The only histidine in this binding site sits on a helix among acidic and hydrophobic side chains. It belongs to our target, the exodeoxyribonuclease 7 small subunit from Betaproteobacteria.

Target: MDDPPITDMKFEAALAELEAIVHGMEDGKLDLEASIAAYRRGQELMKHCQRQLADAEQQVRVLENGQFRDVDPDSLDDR

Starting antibody Fv: VH: EVQLLESGGGLVQPGGSLRLSCAASGFLFRYYEMSWVRQAPGKGLEWVSAISKSGGSTYYADSVKGRFTISRDNSKNTLYLQMNSLRAEDTAVYYCAKLAFLMKFFDFWGQGTLVTVSS VL: DIVMTQSPDSLAVSLGERATINCKSSQSPFSGFFGQDILAWYQQKPGQPPKLLIYWASDRASGVPDRFSGSGSGTDFTLTISSLQAEDVAVYYCQQYYKNIFTFGQGTKVEIK

Computed backbone of the complex, before any changes:
Amino acid sequence: MDDPPITDMKFEAALAELEAIVHGMEDGKLDLEASIAAYRRGQELMKHCQRQLADAEQQVRVLENGQFRDVDPDSLDDR
Amino acid sequence: EVQLLESGGGLVQPGGSLRLSCAASGFLFRYYEMSWVRQAPGKGLEWVSAISKSGGSTYYADSVKGRFTISRDNSKNTLYLQMNSLRAEDTAVYYCAKLAFLMKFFDFWGQGTLVTVSS
Amino acid sequence: DIVMTQSPDSLAVSLGERATINCKSSQSPFSGFFGQDILAWYQQKPGQPPKLLIYWASDRASGVPDRFSGSGSGTDFTLTISSLQAEDVAVYYCQQYYKNIFTFGQGTKVEIK
């Protein structure tokens, strides 16, 4: 278990790893086992990133309606 | 409520230039790929260009390569299309379109801005 | 160059009847990473921008009625409207993505007979 659980990853780190996986798979140089592993991890990272972004956008909507902040919403790291 | 509002269209002579803008709101703009898609009067949809979330990668249809430049300013939540060396066949409604996160299809579209290239 | 061909170019269907639109591509839109066909369908009503109906060949976008369904694989894809409503009068486009290029079909106009 060399990697931290995806659920603990910060959004930008998860997204960077996902983009690297997609690039590596598009190059077509992975063998079968590596391709299956890359696909599996990539799918989990994608779901994690999608959920984090949806949650952040919902929080931005709540803050704008509630007037709790007068600063622009920013990094998903603030979640 | 995702909103995309295009501006900058108008009448221009062949060989002229025009710059389109698209103001985005209702989503975290900096995390999404963006695109321009055009539609000539009475014709179908034609993809024009796309840009990565950072602006570091840009892609173009062959029909516009070397003449059009897509760019973005994430601090202003704005997408741009610089159109140079315009031709009559560039006459179209130009739509700003948002790609769904990490998925290669256009989940929201603006109302479009008309560009007319005519002598 | 990728070519996407829709058929028919137009069709007229009675209210409540089934409408079927085909899309054939010169290049399979299948992505090994997504495990899905990167194939979408859009609806464009007169005077309006396009609206996403279907993504990944068969998944309905949010708020799209159940009467819209997508199917197909390889290079042959289908949009079906199971019971045509008056508000479904529009032009329908298929679209794929392959290696940084987006391609649309030429469109299919659907009218009430």

Every structure and binding verdict here is computed, and none is measured. Numbering is sequential along each chain. Binder residues are marked VH or VL, and unmarked ones are the target's. Each round mutates the parent sequence, meaning the best design so far.

## Round 1

Carrying VH Y to H at position 32 and VL F to L at position 33, the binder is predicted to bind like the parent sequence, which stays. VH H32 keeps the hydrogen bond to E57 but stops packing against L53 and E57. VL L33 retains V22 while giving up L18, M25, G42 and a backbone hydrogen bond to Q43. The thinner contacts don't explain the tie.

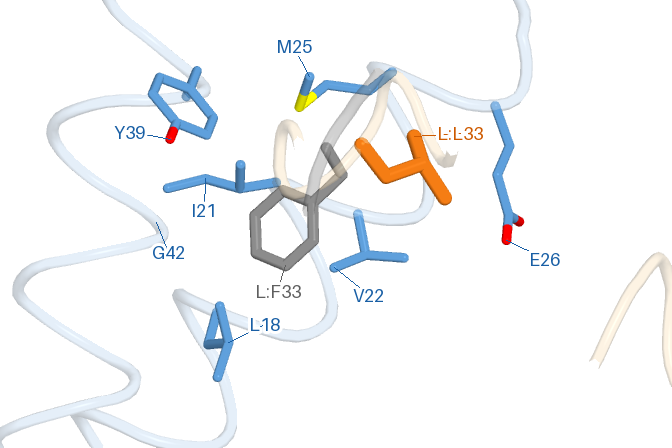
VL F to L at position 33 near L18, V22 and M25, with the old side chain gray, the new one orange and target residues blue. Each close-up shows one of several predicted models, with close polar atoms joined by dashes; some don't hold up in repeat predictions, and the text doesn't count them.

## Round 2

With VH K to S at position 53 and VH L to I at position 102, predicted association is favored over the parent sequence, and both mutations carry forward. VH S53 replaces a salt bridge to E19 with a hydrogen bond. VH I102 reaches L18 as well as L15, so its branching may suit this hydrophobic patch, though either mutation could be responsible.

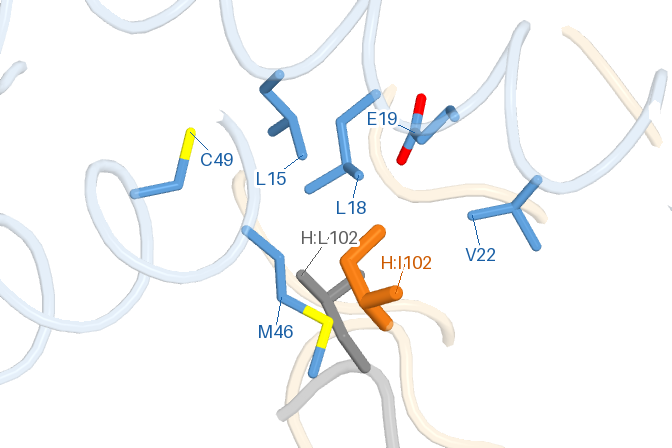
VH L to I at position 102 near L15, L18 and E19.

## Round 3

Relative to the parent sequence, VH L to W at position 28 plus VH F to W at position 101 is expected to bind worse. VH W28 adds A56, V60, F68 and V71 but loses L76 and a backbone hydrogen bond to E57. VH W101 adds L18 and M46. The bulky rings touch more of the target, perhaps at a cost in fit, and neither is kept.

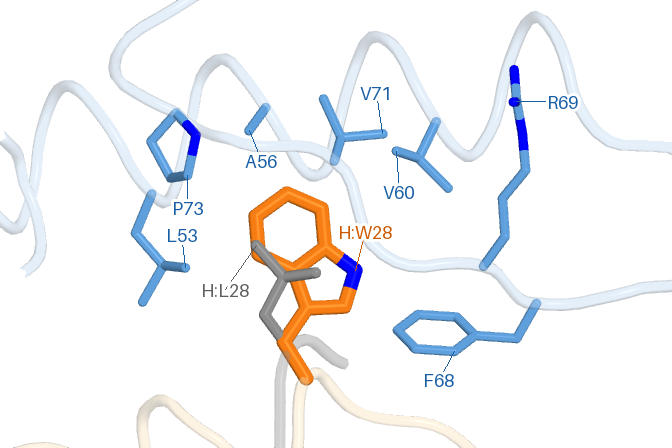
VH L to W at position 28 near A56, V60 and F68.

## Round 4

VH Y to F at position 59 with VL F to N at position 33 flags a large predicted affinity loss and is dropped. No reliable pose emerges. In the parent sequence, VH Y59 only grazes H23, while VL F33 lies against I21, V22, M25, G42 and M46. A small polar amide plausibly suits that greasy surface poorly.

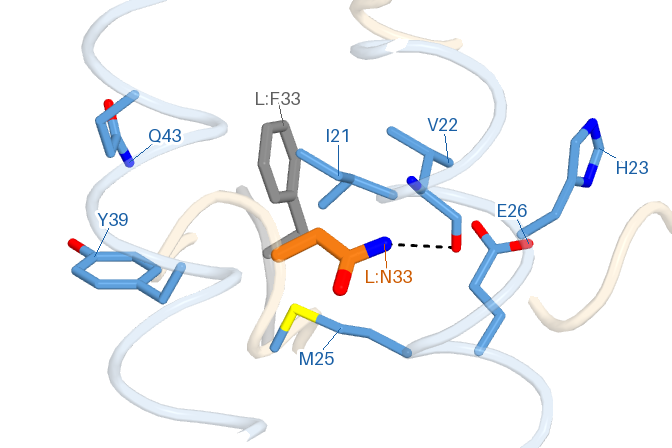
VL F to N at position 33 near I21, V22 and M25.

## Round 5

Between the parent sequence and a variant with VH Y to D at position 32 and VH F to W at position 101, the better predicted binder is the parent by far. The variant cannot be placed with confidence. Aspartate removes a ring that contacts L53 and E57, and might repel E57. The tryptophan, replacing a ring against L15, C49, Q50 and L53, may contribute too.

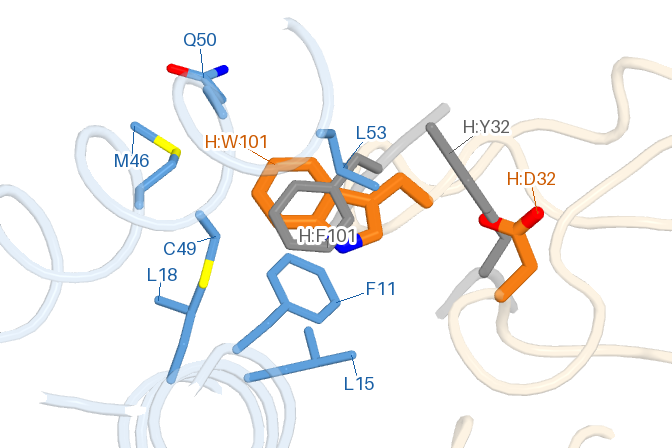
VH F to W at position 101 and Y to D at position 32, with L15, C49, Q50 and L53.

## Round 6

Carrying VH E to Q at position 33 and VL Y to F at position 97, the binder is predicted to bind better, and becomes the parent sequence. VH Q33 rests against E19, where the glutamate had no steady contact. Removing a negative charge beside an acidic residue plausibly helps. VL F97 loses the hydrogen bond to E26 but stays packed against it.

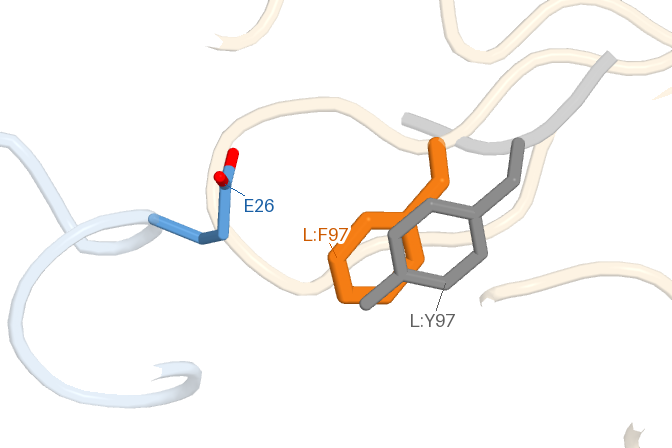
VL Y to F at position 97 beside E26.

## Round 7

With VH Y to E at position 59 and VL F to V at position 34, modelled association is strongly disfavored relative to the parent sequence. The original rings contact H23 and V22, respectively. Lost packing and added acid near an acidic helix are possible causes, but there is no dependable pose to check.

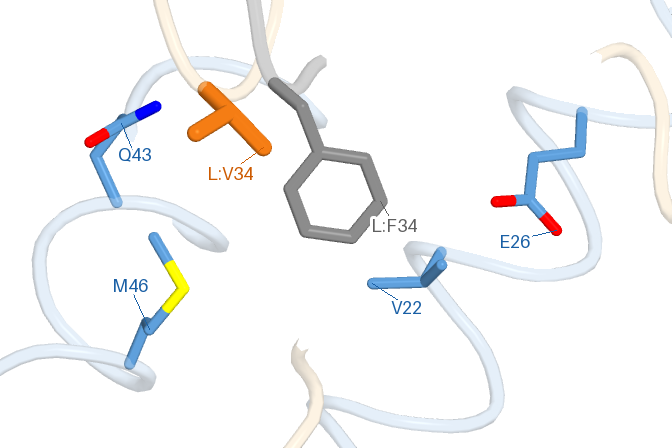
VL F to V at position 34 near V22 and M46.

## Round 8

Relative to the parent sequence, VH S to A at position 53 plus VL F to Y at position 33 is expected to bind far worse. The pose is uncertain. Alanine lacks the hydroxyl that bonds to E19, while tyrosine brings a hydroxyl to the largely nonpolar surface around V22, M25 and M46. Either could hurt.

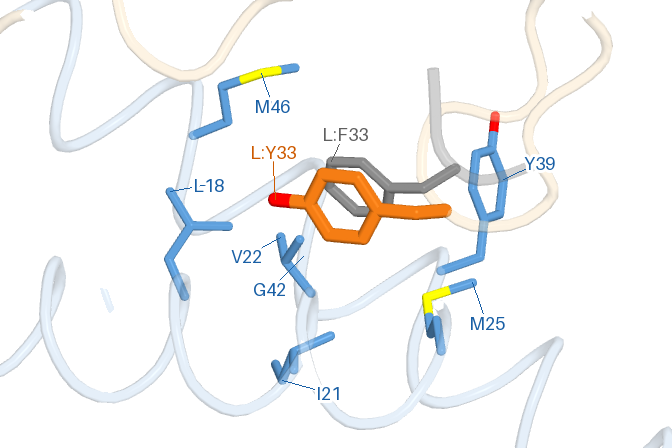
VL F to Y at position 33 near V22, M25 and M46.

## Round 9

VH Y to T at position 31 with VH S to I at position 53 flags a large computed affinity loss, so the parent sequence stays. VH T31 holds F11 and L53 but loses L15 and the hydrogen bond to E12. VH I53 trades its hydrogen bonds with E19 for contact with L15. Both glutamates lose polar partners, which may explain the drop.

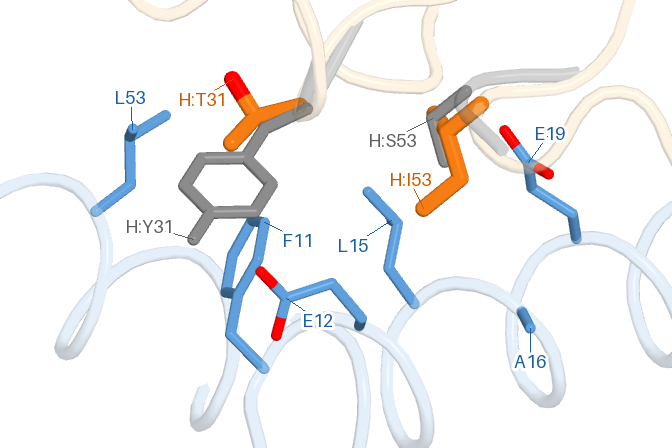
VH Y to T at position 31 and S to I at position 53 near F11, E12, L15 and E19.

## Round 10

Between the parent sequence and a variant with VH Y to H at position 59 and VL S to T at position 31, the prediction strongly prefers the parent. VH H59 no longer leans on H23, and VL T31 loses the hydrogen bond to E26. Both swaps look mild, yet neither new residue keeps a steady contact.

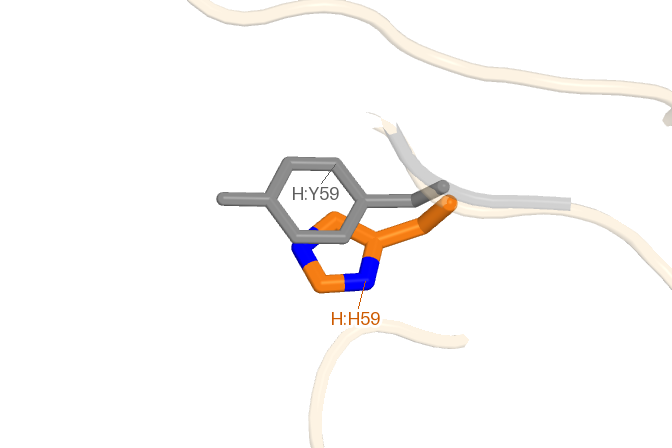
VH Y to H at position 59, with the old binder laid onto the new pose and no target residue close enough to draw.

## Round 11

Carrying VH I to L at position 102 and VL F to Y at position 97, the binder is predicted to bind far worse than the parent sequence. VH L102 keeps L18 and adds M46, but VL Y97 loses E26. VH Y31 also stops packing against E12 and L15, and VH Q33 against E19, suggesting that these reversions shift the wider interface.

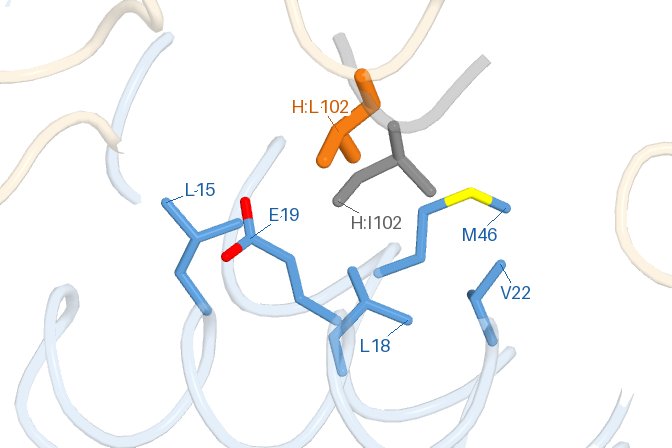
VH I to L at position 102 near L18 and M46.

## Round 12

With VH M to Q at position 103 and VL G to I at position 32, computed association is favored over the parent sequence, and both are kept. Neither residue at VH 103 makes steady contact. VL I32 brushes M25 as well as Y39, which the glycine also grazed, and VH I102 gains M46. These small changes don't clearly explain the gain.

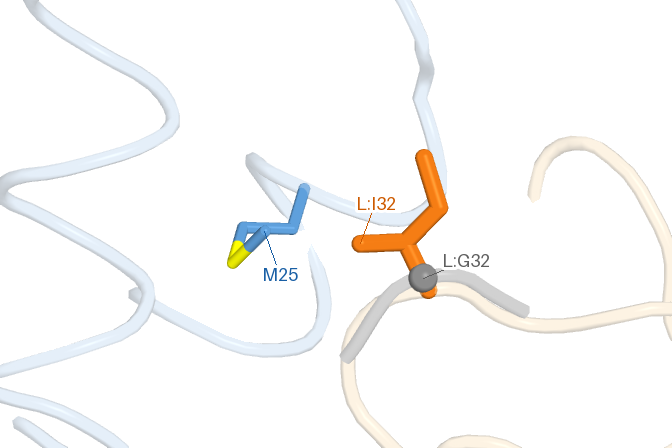
VL G to I at position 32 beside M25.

## Round 13

Relative to the parent sequence, VH S to G at position 53 plus VL F to M at position 34 is expected to bind much worse. VH G53 gives up the hydrogen bonds to E19, and VL M34 keeps M46 but loses V22. VH Y31 also lets go of E12 and L15, so the disturbance seems to spread along that helix.

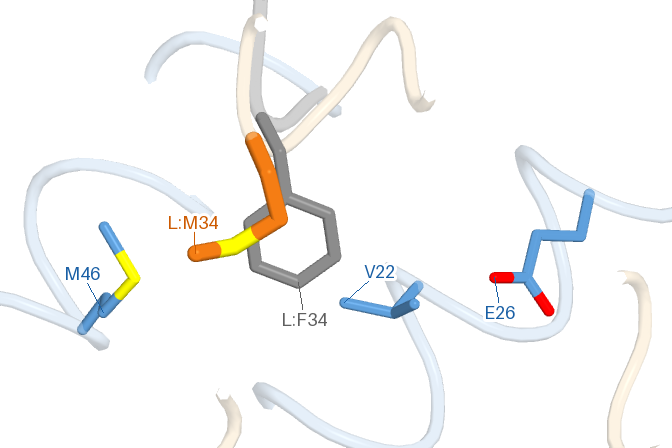
VL F to M at position 34 near V22 and M46.

## Round 14

VH Q to E at position 33 with VH I to L at position 102 flags a predicted affinity loss and is dropped. VH E33 gains a hydrogen bond to H23 but puts its negative charge close to E19. VH L102 retains L15 and L18 while losing E19 and M46. Repulsion and reduced packing could both contribute.

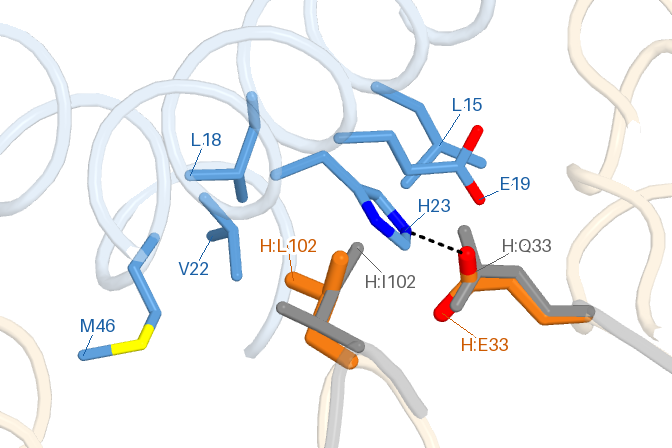
VH I to L at position 102 and Q to E at position 33 near L18, E19, H23 and M46.

## Round 15

Between the parent sequence and a variant with VH S to K at position 53 and VL N to S at position 100, the parent is by far the better modelled binder. VH K53 swaps serine's hydrogen bonds to E19 for a salt bridge and touches L15. VL S100 loses asparagine's hydrogen bonds to H23 and its packing against H23 and E26. The salt bridge apparently cannot rescue this pair.

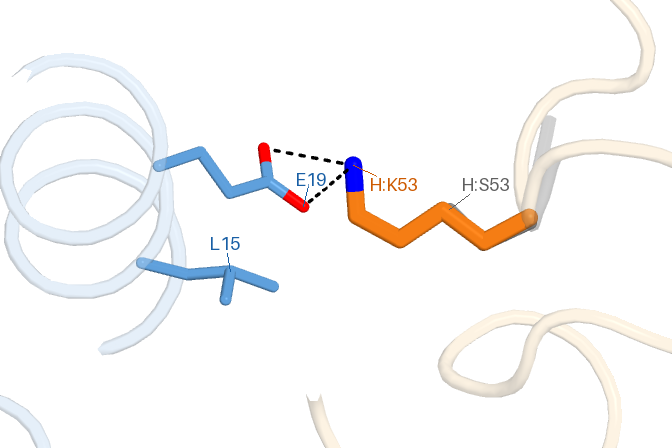
VH S to K at position 53 near L15 and E19, with the old binder laid onto the new pose.

## Round 16

Carrying VL I to S at position 32 and VL N to S at position 100, the binder is predicted to bind far worse than the parent sequence. VL S32 skims M25 and Y39 much as isoleucine does, while VL S100 only grazes H23 and E26. The H23 hydrogen bonds vanish again, suggesting serine is too short, though that mutation is never tested alone.

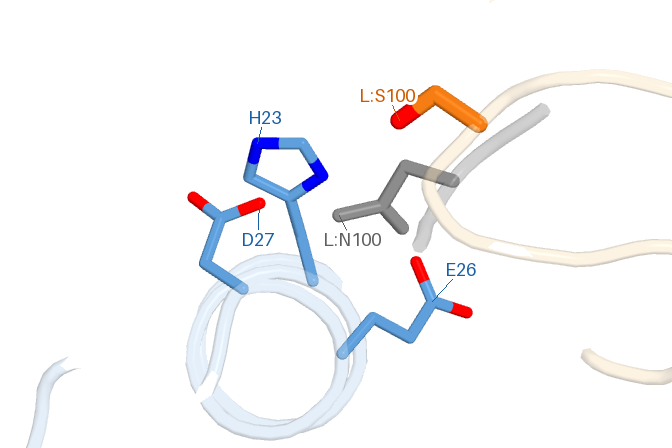
VL N to S at position 100 near H23 and E26.

## What the predictions favor

The best design comes from round 12 and is predicted to bind far better than the start. Its mutations give VH Q33, S53, I102 and Q103, and VL I32 and F97.

Final sequence: VH: EVQLLESGGGLVQPGGSLRLSCAASGFLFRYYQMSWVRQAPGKGLEWVSAISSSGGSTYYADSVKGRFTISRDNSKNTLYLQMNSLRAEDTAVYYCAKLAFIQKFFDFWGQGTLVTVSS VL: DIVMTQSPDSLAVSLGERATINCKSSQSPFSIFFGQDILAWYQQKPGQPPKLLIYWASDRASGVPDRFSGSGSGTDFTLTISSLQAEDVAVYYCQQFYKNIFTFGQGTKVEIK

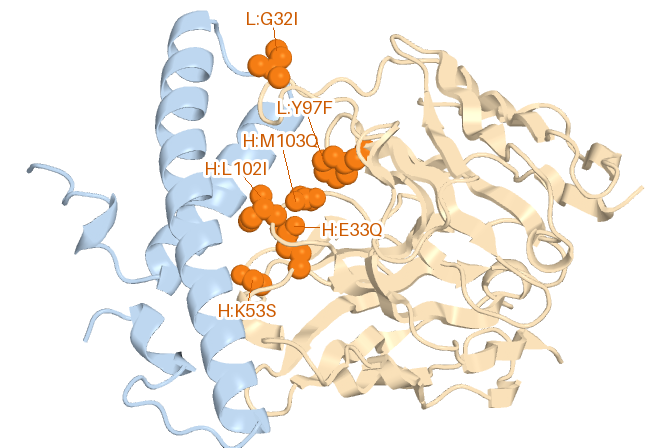
The whole final complex, with the target pale blue, the binder pale orange and side chains that differ from the start as orange spheres.

Because the mutations come in pairs, preferences at single positions are inferences. On the hydrophobic surface, the predictions favor VH Y31 and F101 against L15 and L53, beta-branched VH I102 against L15, L18 and M46, and VL F33 and F34 around V22. Leucine appears tolerable at VL 33, as does histidine at VH 32.

Along the polar edge, they favor neutral partners: VH S53 and Q33 at E19, VH Y59 and VL N100 at H23, and VL S31 and F97 at E26. VH Y31 and Y32 hydrogen bond to E12 and E57, respectively. VH R30 forms salt bridges with E12 and D74 but is never varied.

The predictions lean against acids near the target's glutamates, tryptophan at VH 28 or 101, polar groups at VL 33, and swaps that give up the hydrogen bonds to E12, E19 or H23.